Researcher: The surface this binder covers on its target, an HxlR family transcriptional regulator, runs from helices rich in lysine and arginine to two strands joined by a proline-containing loop. The binder is a helical miniprotein of 90 residues.

Target: MNDCSEKCGGRYSYGLAATLSIIAGKWKPLILYFLLDGPKRYGELKRNVHGVSAKVLIQQLKELEADRVLARTDYKEVPPRVDYALTPLGRSLADKIVPLCTWGTENMAEMVNTLAERDRSL

Starting binder: SEEFRRDRAFISQYFTGEDLSAFINEVNNAVDGLPDGDVDEEEDRELIARLASRIATRYVNAKPGLSAAVKRRSRRILIKLYAAYFSRDP

This is the structural model for those sequences.
Amino acid sequence: MNDCSEKCGGRYSYGLAATLSIIAGKWKPLILYFLLDGPKRYGELKRNVHGVSAKVLIQQLKELEADRVLARTDYKEVPPRVDYALTPLGRSLADKIVPLCTWGTENMAEMVNTLAERDRSL
Amino acid sequence: SEEFRRDRAFISQYFTGEDLSAFINEVNNAVDGLPDGDVDEEEDRELIARLASRIATRYVNAKPGLSAAVKRRSRRILIKLYAAYFSRDP
């Protein structure tokens, strides 16, 4: 029943592929998630998306902007002010990421124990 | 902060918001053009500082009529403003 790949050519496989092309990787879903509560500056995103390098974050933001799920506003002020915000399309997508966060939180203890057991075996 | 306000007042005499936007964008493009690779946070910060310094030097040297002292101070401020762009505070 869940073997959609054998039936693929249908609309559901194209929709999932399109979604994954936008959010694939560990950084893009996190960026979209943090933008749910309003516009953020680059530095806020870099601090909240723990572990991301400047190069990677800049590239991820450019790709998300190109996919029209976020917008960059440069106010051209002194000192510089640049905001990133979800577009309406980006918000609708980010809303679908929230349940993934909930699932992760509810299952975090199991995931931590599994990783600790793997590290002791290796 | 008081230092931040003094820096803002100084740099505004010579650089517009458009100038600063162009500077920020140019440093960002240089960062984006770096080779792929894993770097730790300290290496990331040092690499960005070097790129910001190089590009700041070009920007102040391109401004006509600046004295050497004004260039040195403006360069330092541009680097600090780019670093602040990476932090959460304006």
């Amino acid at each position: 029943m869940n073997d959609c790949s054998e039936k693929c050519g249908g609309r559901y496989s194209y929709g999932l592929a399109a979604t994954l092309s936008i959010i694939a990787g560990k950084w893009k879903p996190l960026i979209l998630y943090f933008l749910l509560d309003g516009p953020k500056r680059y530095g806020e995103l870099k601090r909240n998306v723990h572990g991301v390098s400047a190069k990677v974050l800049i590239q991820q933001l450019k790709e998300l902007e190109a996919d029209r799920v976020l917008a960059r506003t440069d106010y051209k002020e002194v000192p510089p002010r640049v905001d990133y915000a979800l577009t309406p399309l980006g918000r609708s997508l980010a809303d679908k990421i929230v349940p993934l966060c909930t699932w992760g939180t509810e299952n975090m203890a199991e995931m931590v124990n599994t990783l600790a057991e793997r590290d002791r075996s290796l | 902060s008081e230092e931040f306000r003094r820096d803002r007042a100084f740099i505004s005499q010579y650089f517009t918001g458009e100038d600063l936007s162009a500077f920020i964008n140019e440093v960002n493009n240089a960062v984006d053009g770096l080779p792929d690779g894993d770097v730790d946070e300290e290496e990331d910060r040092e690499l960005i500082a070097r790129l910001a310094s190089r590009i700041a030097t070009r920007y102040v040297n391109a401004k006509p009529g600046l004295s050497a002292a004004v260039k040195r101070r403006s360069r330092r401020i541009l680097i600090k403003l780019y670093a602040a762009y990476f932090s959460r505070d304006p």

Modeller: Every structure and binding outcome here is a computed prediction, not a measurement. Each round alters the current lead, initially the starting binder, and only improvements carry forward.

Researcher: The first round pairs V to I at position 31 with L to D at position 34. The binder's V31, in helix 2, rests against target A54, K55 and I58, while the backbone of loop residue L34 hydrogen-bonds to that lysine. In which direction does the pair push binding?

Modeller: Downward, in the prediction. No reliable bound arrangement emerges, so contacts cannot show which change is responsible.

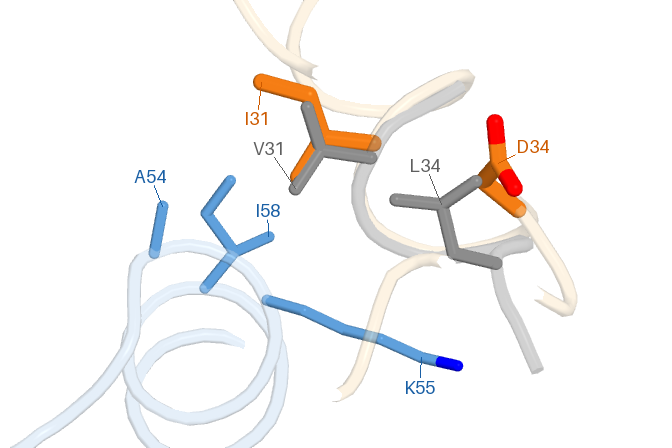
V to I at position 31 and L to D at position 34, with old side chains gray, new ones orange, and target A54, K55 and I58 blue. The close-ups each come from a single predicted structure, whose polar contacts are dashed; the discussion ignores those that don't recur across predictions.

Researcher: What's the verdict on L to D at position 34 with S to K at position 21? That helix 2 serine hydrogen-bonds to target D74.

Modeller: Unfavorable: much weaker predicted binding, again with the binder's placement uncertain. Aspartate at 34 is common to both rounds, making it a suspect, but neither isolates it.

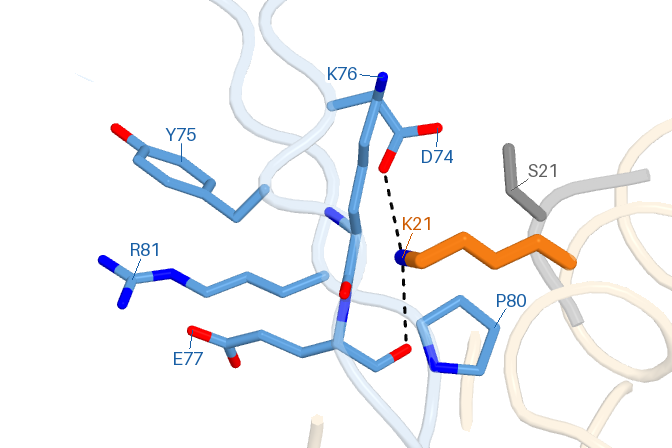
S to K at position 21, with target D74, K76, E77 and P80.

Researcher: The binder's terminal proline lies against target R41. What's P to E at position 90 likely to do?

Modeller: Likely nothing to predicted binding. The glutamate finds no lasting partner, perhaps because a chain end is too mobile to hold a salt bridge.

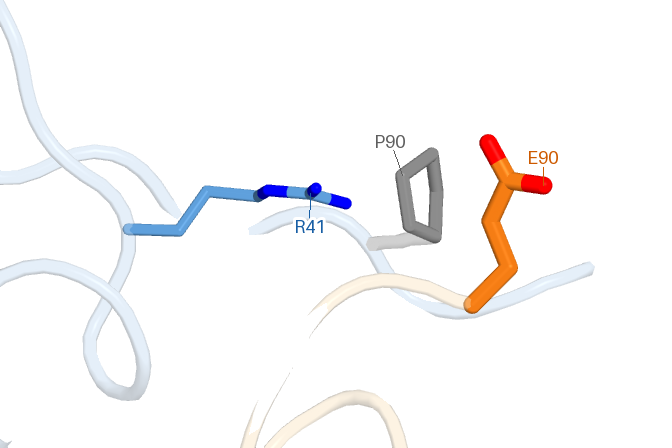
P to E at position 90, with target R41.

Researcher: In helix 2, the binder's D32 makes a salt bridge with target K62 and a backbone hydrogen bond to target K55. Which way does D to I at position 32 push binding?

Modeller: Sharply upward, as modelled, and this becomes the current lead. Isoleucine gives up both polar links and nestles against target I58 and K62. Lysine has a long hydrocarbon stem, and covering that along with I58 plausibly pays more than a charge pair competing with water.

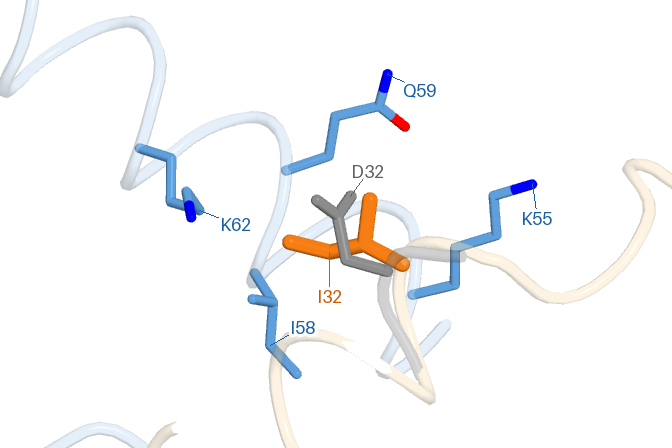
D to I at position 32, with target K55, I58, Q59 and K62.

Researcher: Take S to E at position 21 with D to Y at position 44. The serine bonds to target D74, and the aspartate, in helix 3, touches target S53 and hydrogen-bonds to the backbone of A54. What's the verdict?

Modeller: Unfavorable: far weaker computed binding, with no dependable pose. Glutamate might repel target D74, or tyrosine might be too bulky beside that backbone, but the effects cannot be separated.

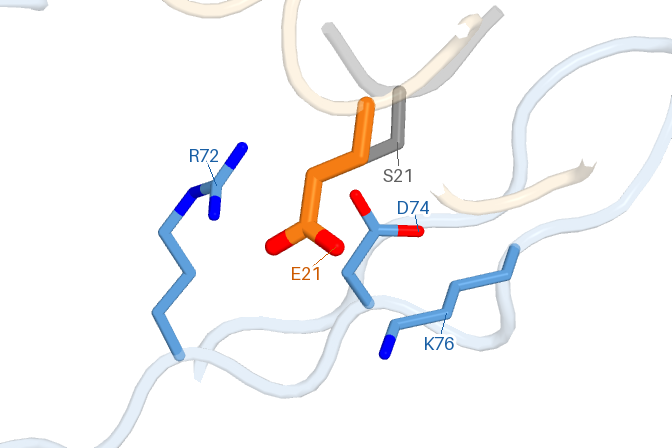
S to E at position 21, with target R72, D74 and K76.

Researcher: What's Y to P at position 85 likely to do? This helix 4 tyrosine leans on target Y42 and V82.

Modeller: Likely little, by the prediction. Proline keeps no steady contact, but binder S12 now meets target V78, and binder D89 no longer sits near the like charge of target E44. Those shifts may offset the missing ring.

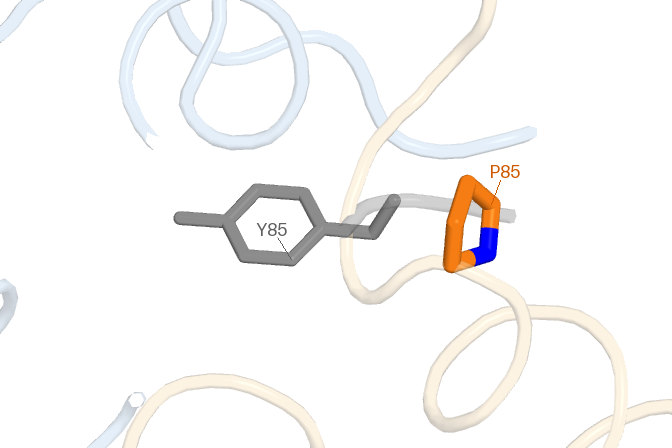
Y to P at position 85, with the old binder overlaid on the new pose and no target residue near enough to draw.

Researcher: Next along helix 4, F86 touches target Y42 and I58. In which direction does F to M at position 86 move binding?

Modeller: Upward in the model, so it joins I32 in the current lead. Methionine contacts target Y42 and A54, while binder D44 and I48 lose their hold on A54. A flexible chain may fit here more easily than a rigid ring.

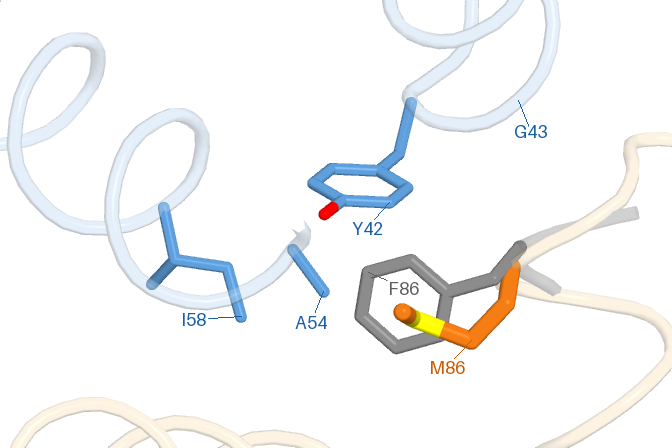
F to M at position 86, with target Y42, G43, A54 and I58.

Researcher: In the binder's tail, R88 only grazes target R41, G43, E44 and R47. What's the verdict on R to H at position 88?

Modeller: Indifferent: no real difference in predicted binding. Histidine settles against target R41, apparently to little benefit, and arginine stays.

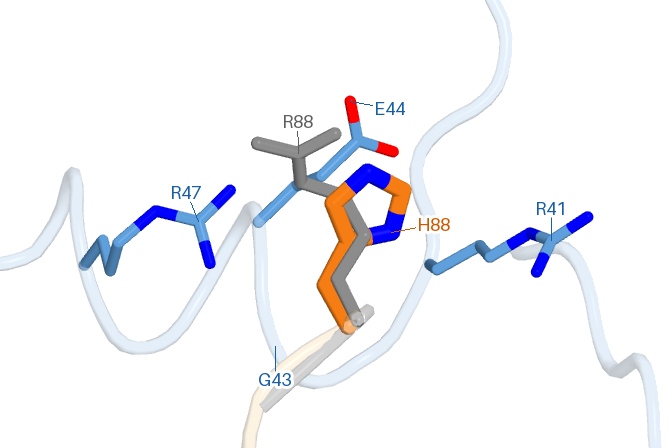
R to H at position 88, with target R41, G43, E44 and R47.

Researcher: And what's R to G at position 88 likely to do, removing that loosely placed side chain altogether?

Modeller: Likely nothing, as computed. Glycine skims the same four target residues, suggesting that the arginine contributes little overall.

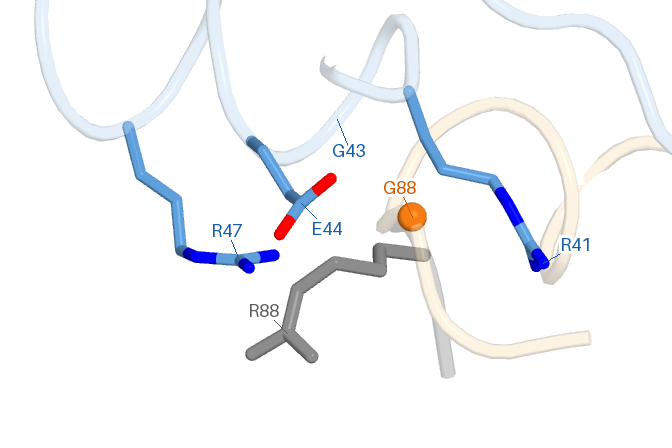
R to G at position 88, with target R41, G43, E44 and R47.

Researcher: The binder's I24, in helix 2, sits against target P80. Which way does I to Q at position 24 push binding?

Modeller: Downward, the model predicts. Glutamine merely brushes target R72, P80 and V82. Binder Y85 also loses target V82, and binder S87 its backbone hydrogen bond to target R47. The proline ring probably needs a nonpolar partner, and an amide is a poor substitute.

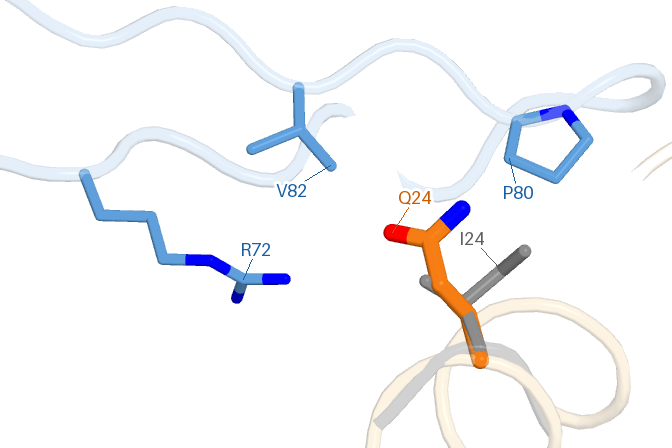
I to Q at position 24, with target R72, P80 and V82.

Researcher: What's the verdict on V to E at position 31, where valine meets target A54, K55 and I58?

Modeller: Unfavorable: far weaker modelled binding. Of those partners glutamate keeps only I58, and a hydrogen bond gained from binder R8 to the backbone of target V78 does not compensate. Despite the lysine, this patch seems to act as a greasy surface, where burying a charge is costly.

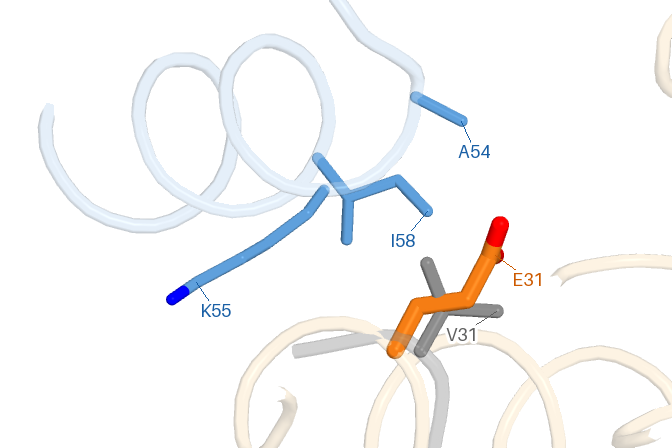
V to E at position 31, with target A54, K55 and I58.

Researcher: Now D to E at position 44 comes with L to Y at position 81. In the current lead, the aspartate hardly reaches target S53 and A54, and the helix 4 leucine lies on target P79 and P80. What are they likely to do?

Modeller: Likely enhance binding, by the prediction, and both enter the current lead. Glutamate presses against target S53 and A54 and hydrogen-bonds to the backbones of A54 and K55, while tyrosine keeps both prolines. Binder Y85 gains a hydrogen bond to target Y84, and binder R88 contact with target R47. Glutamate's extra reach or a ring against the prolines could explain it, but neither can be credited alone.

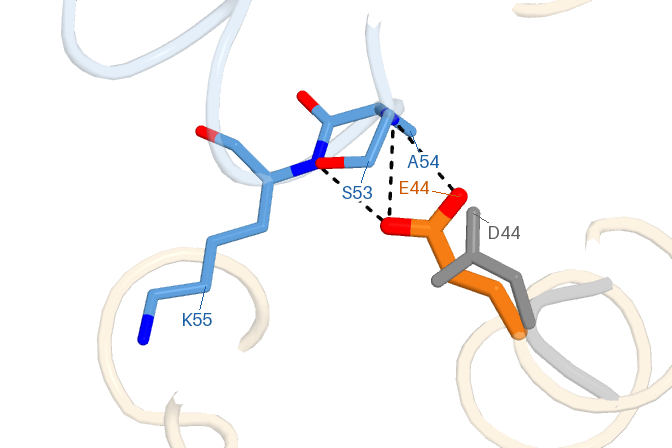
D to E at position 44, with target S53, A54 and K55.

Researcher: With that tyrosine on target P79 and P80, where does Y to F at position 81 push binding?

Modeller: Nowhere; the prediction stays put, and tyrosine remains. Phenylalanine covers the same prolines, so the hydroxyl looks dispensable. Among other shifts, binder N29 gains a hydrogen bond to target K62 as binder Y85 loses its bond to target Y84.

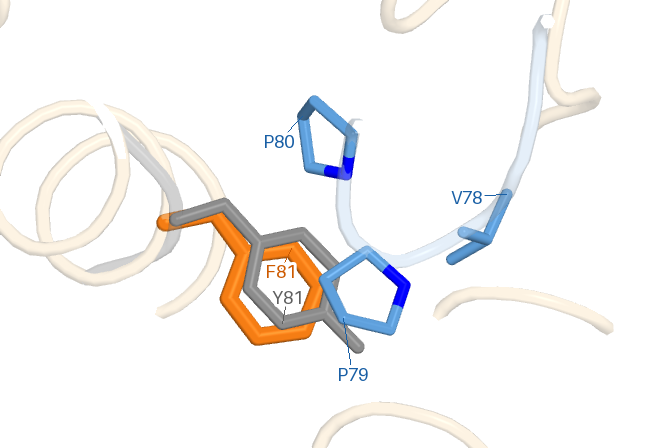
Y to F at position 81, with target V78, P79 and P80.

Researcher: Binder R88 now lies against target G43, E44 and R47, close to the last one's positive charge. What's the verdict on R to G at position 88 in this setting?

Modeller: Indifferent: computed binding is about the same. Glycine only grazes those residues, and binder I32 picks up target Q59. Lost contact and relieved repulsion may cancel.

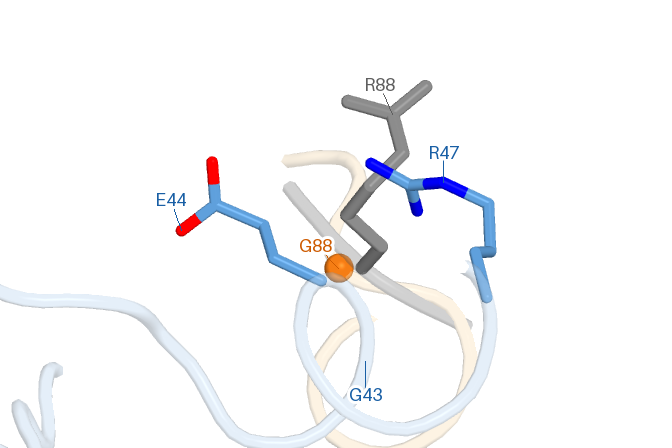
R to G at position 88, with target G43, E44 and R47.

Researcher: What's M to I at position 86 likely to do, where methionine now touches just target Y42?

Modeller: Likely nothing to modelled binding, so methionine stays. Isoleucine keeps that contact, suggesting either aliphatic chain serves. Binder E41 gains a salt bridge to target K46, while binder R88 trades one like-charged neighbour, target R47, for that lysine.

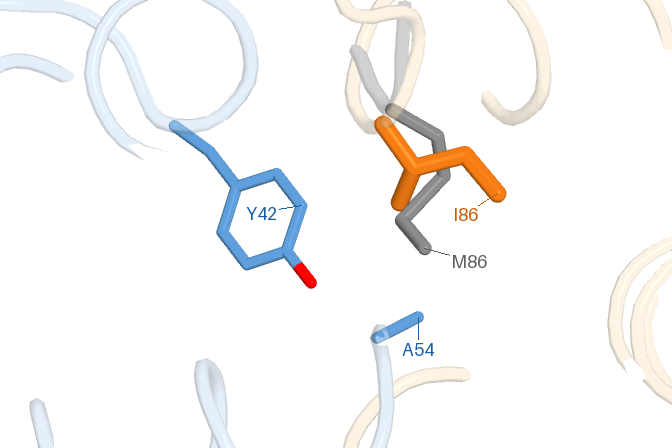
M to I at position 86, with target Y42 and A54.

Researcher: The binder's loop residue D38 has no lasting target contact. In which direction does D to M at position 38 push binding?

Modeller: Neither way, as predicted. Methionine finds no steady partner either. In the binder's tail, D89 meets target E44 and R88 stops resting on target R47, with no evident net effect.

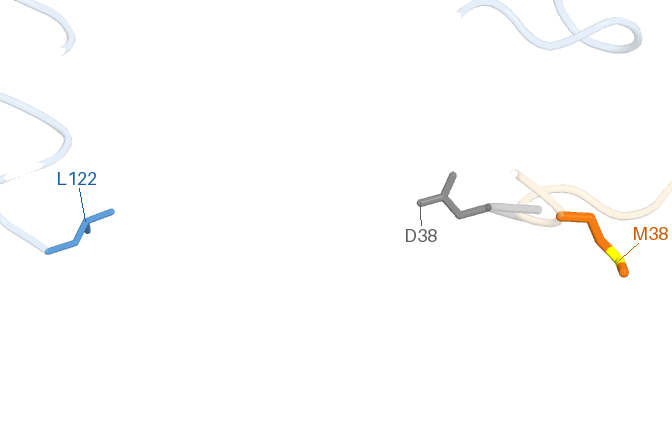
D to M at position 38, with target L122.

Researcher: In helix 1, binder R8 lies along target V78 and P79. What's the verdict on R to A at position 8?

Modeller: Indifferent: expected binding holds level. Alanine still reaches target V78, so the long charged side chain seems unnecessary.

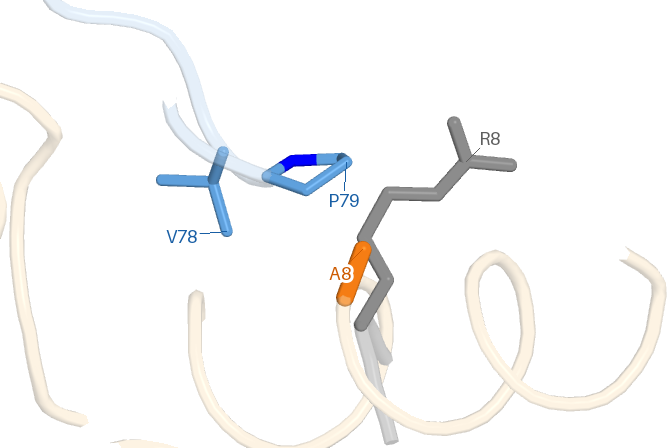
R to A at position 8, with target V78 and P79.

Researcher: What's D to F at position 38 likely to do, putting a ring in place of that unpartnered aspartate?

Modeller: Likely nothing, according to the model. Phenylalanine also makes no stable contact, so this position probably lies outside the interface.

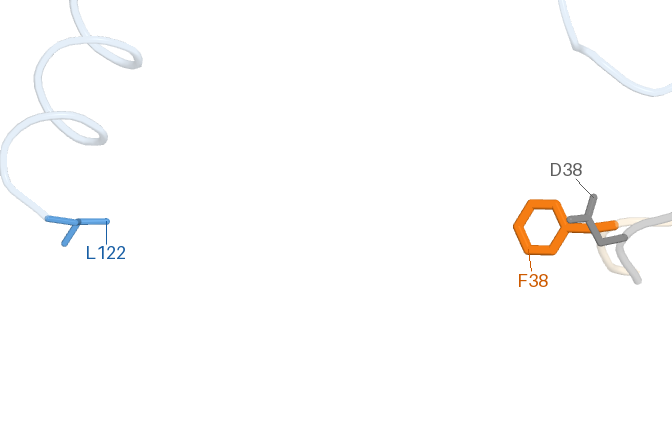
D to F at position 38, with target L122.

Researcher: Which design comes out best overall?

Modeller: The one carrying I32, E44, Y81 and M86. Its predicted binding is far better than the starting binder's, and its interface is modelled with confidence.

Final binder: SEEFRRDRAFISQYFTGEDLSAFINEVNNAVIGLPDGDVDEEEERELIARLASRIATRYVNAKPGLSAAVKRRSRRILIKYYAAYMSRDP

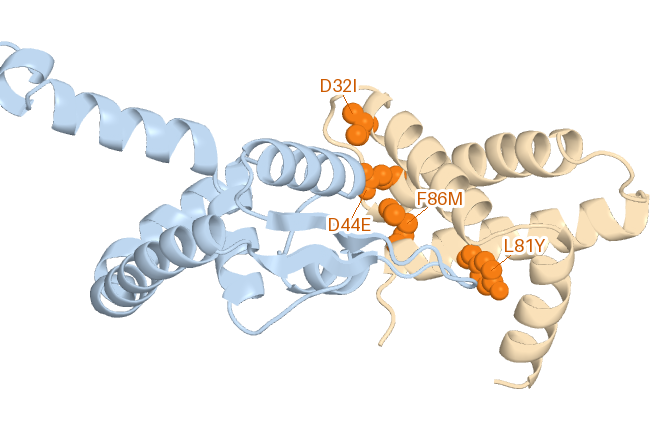
The whole final complex, with the target pale blue, the binder pale orange and side chains that differ from the start as orange spheres.

Researcher: So what does this target want from a binder?

Modeller: The predictions favor nonpolar cover, even on this positively charged face. Binder V31 and I32 cover the patch around target I58, with isoleucine at 32 giving the largest gain. Binder I24 suits target P80, and methionine or isoleucine at 86 suits target Y42. Glutamate at 44, reaching the target's backbone at A54 and K55, is favored in combination with an aromatic ring at 81 against the prolines.

Binder positions 8, 38, 85, 88 and 90 tolerate the changes tried without benefiting. The predictions argue against acidic side chains at 31 or 32 and glutamine at 24. They also suggest caution with isoleucine at 31, aspartate at 34, a charge at 21 and tyrosine at 44, though each of those appears only in paired changes.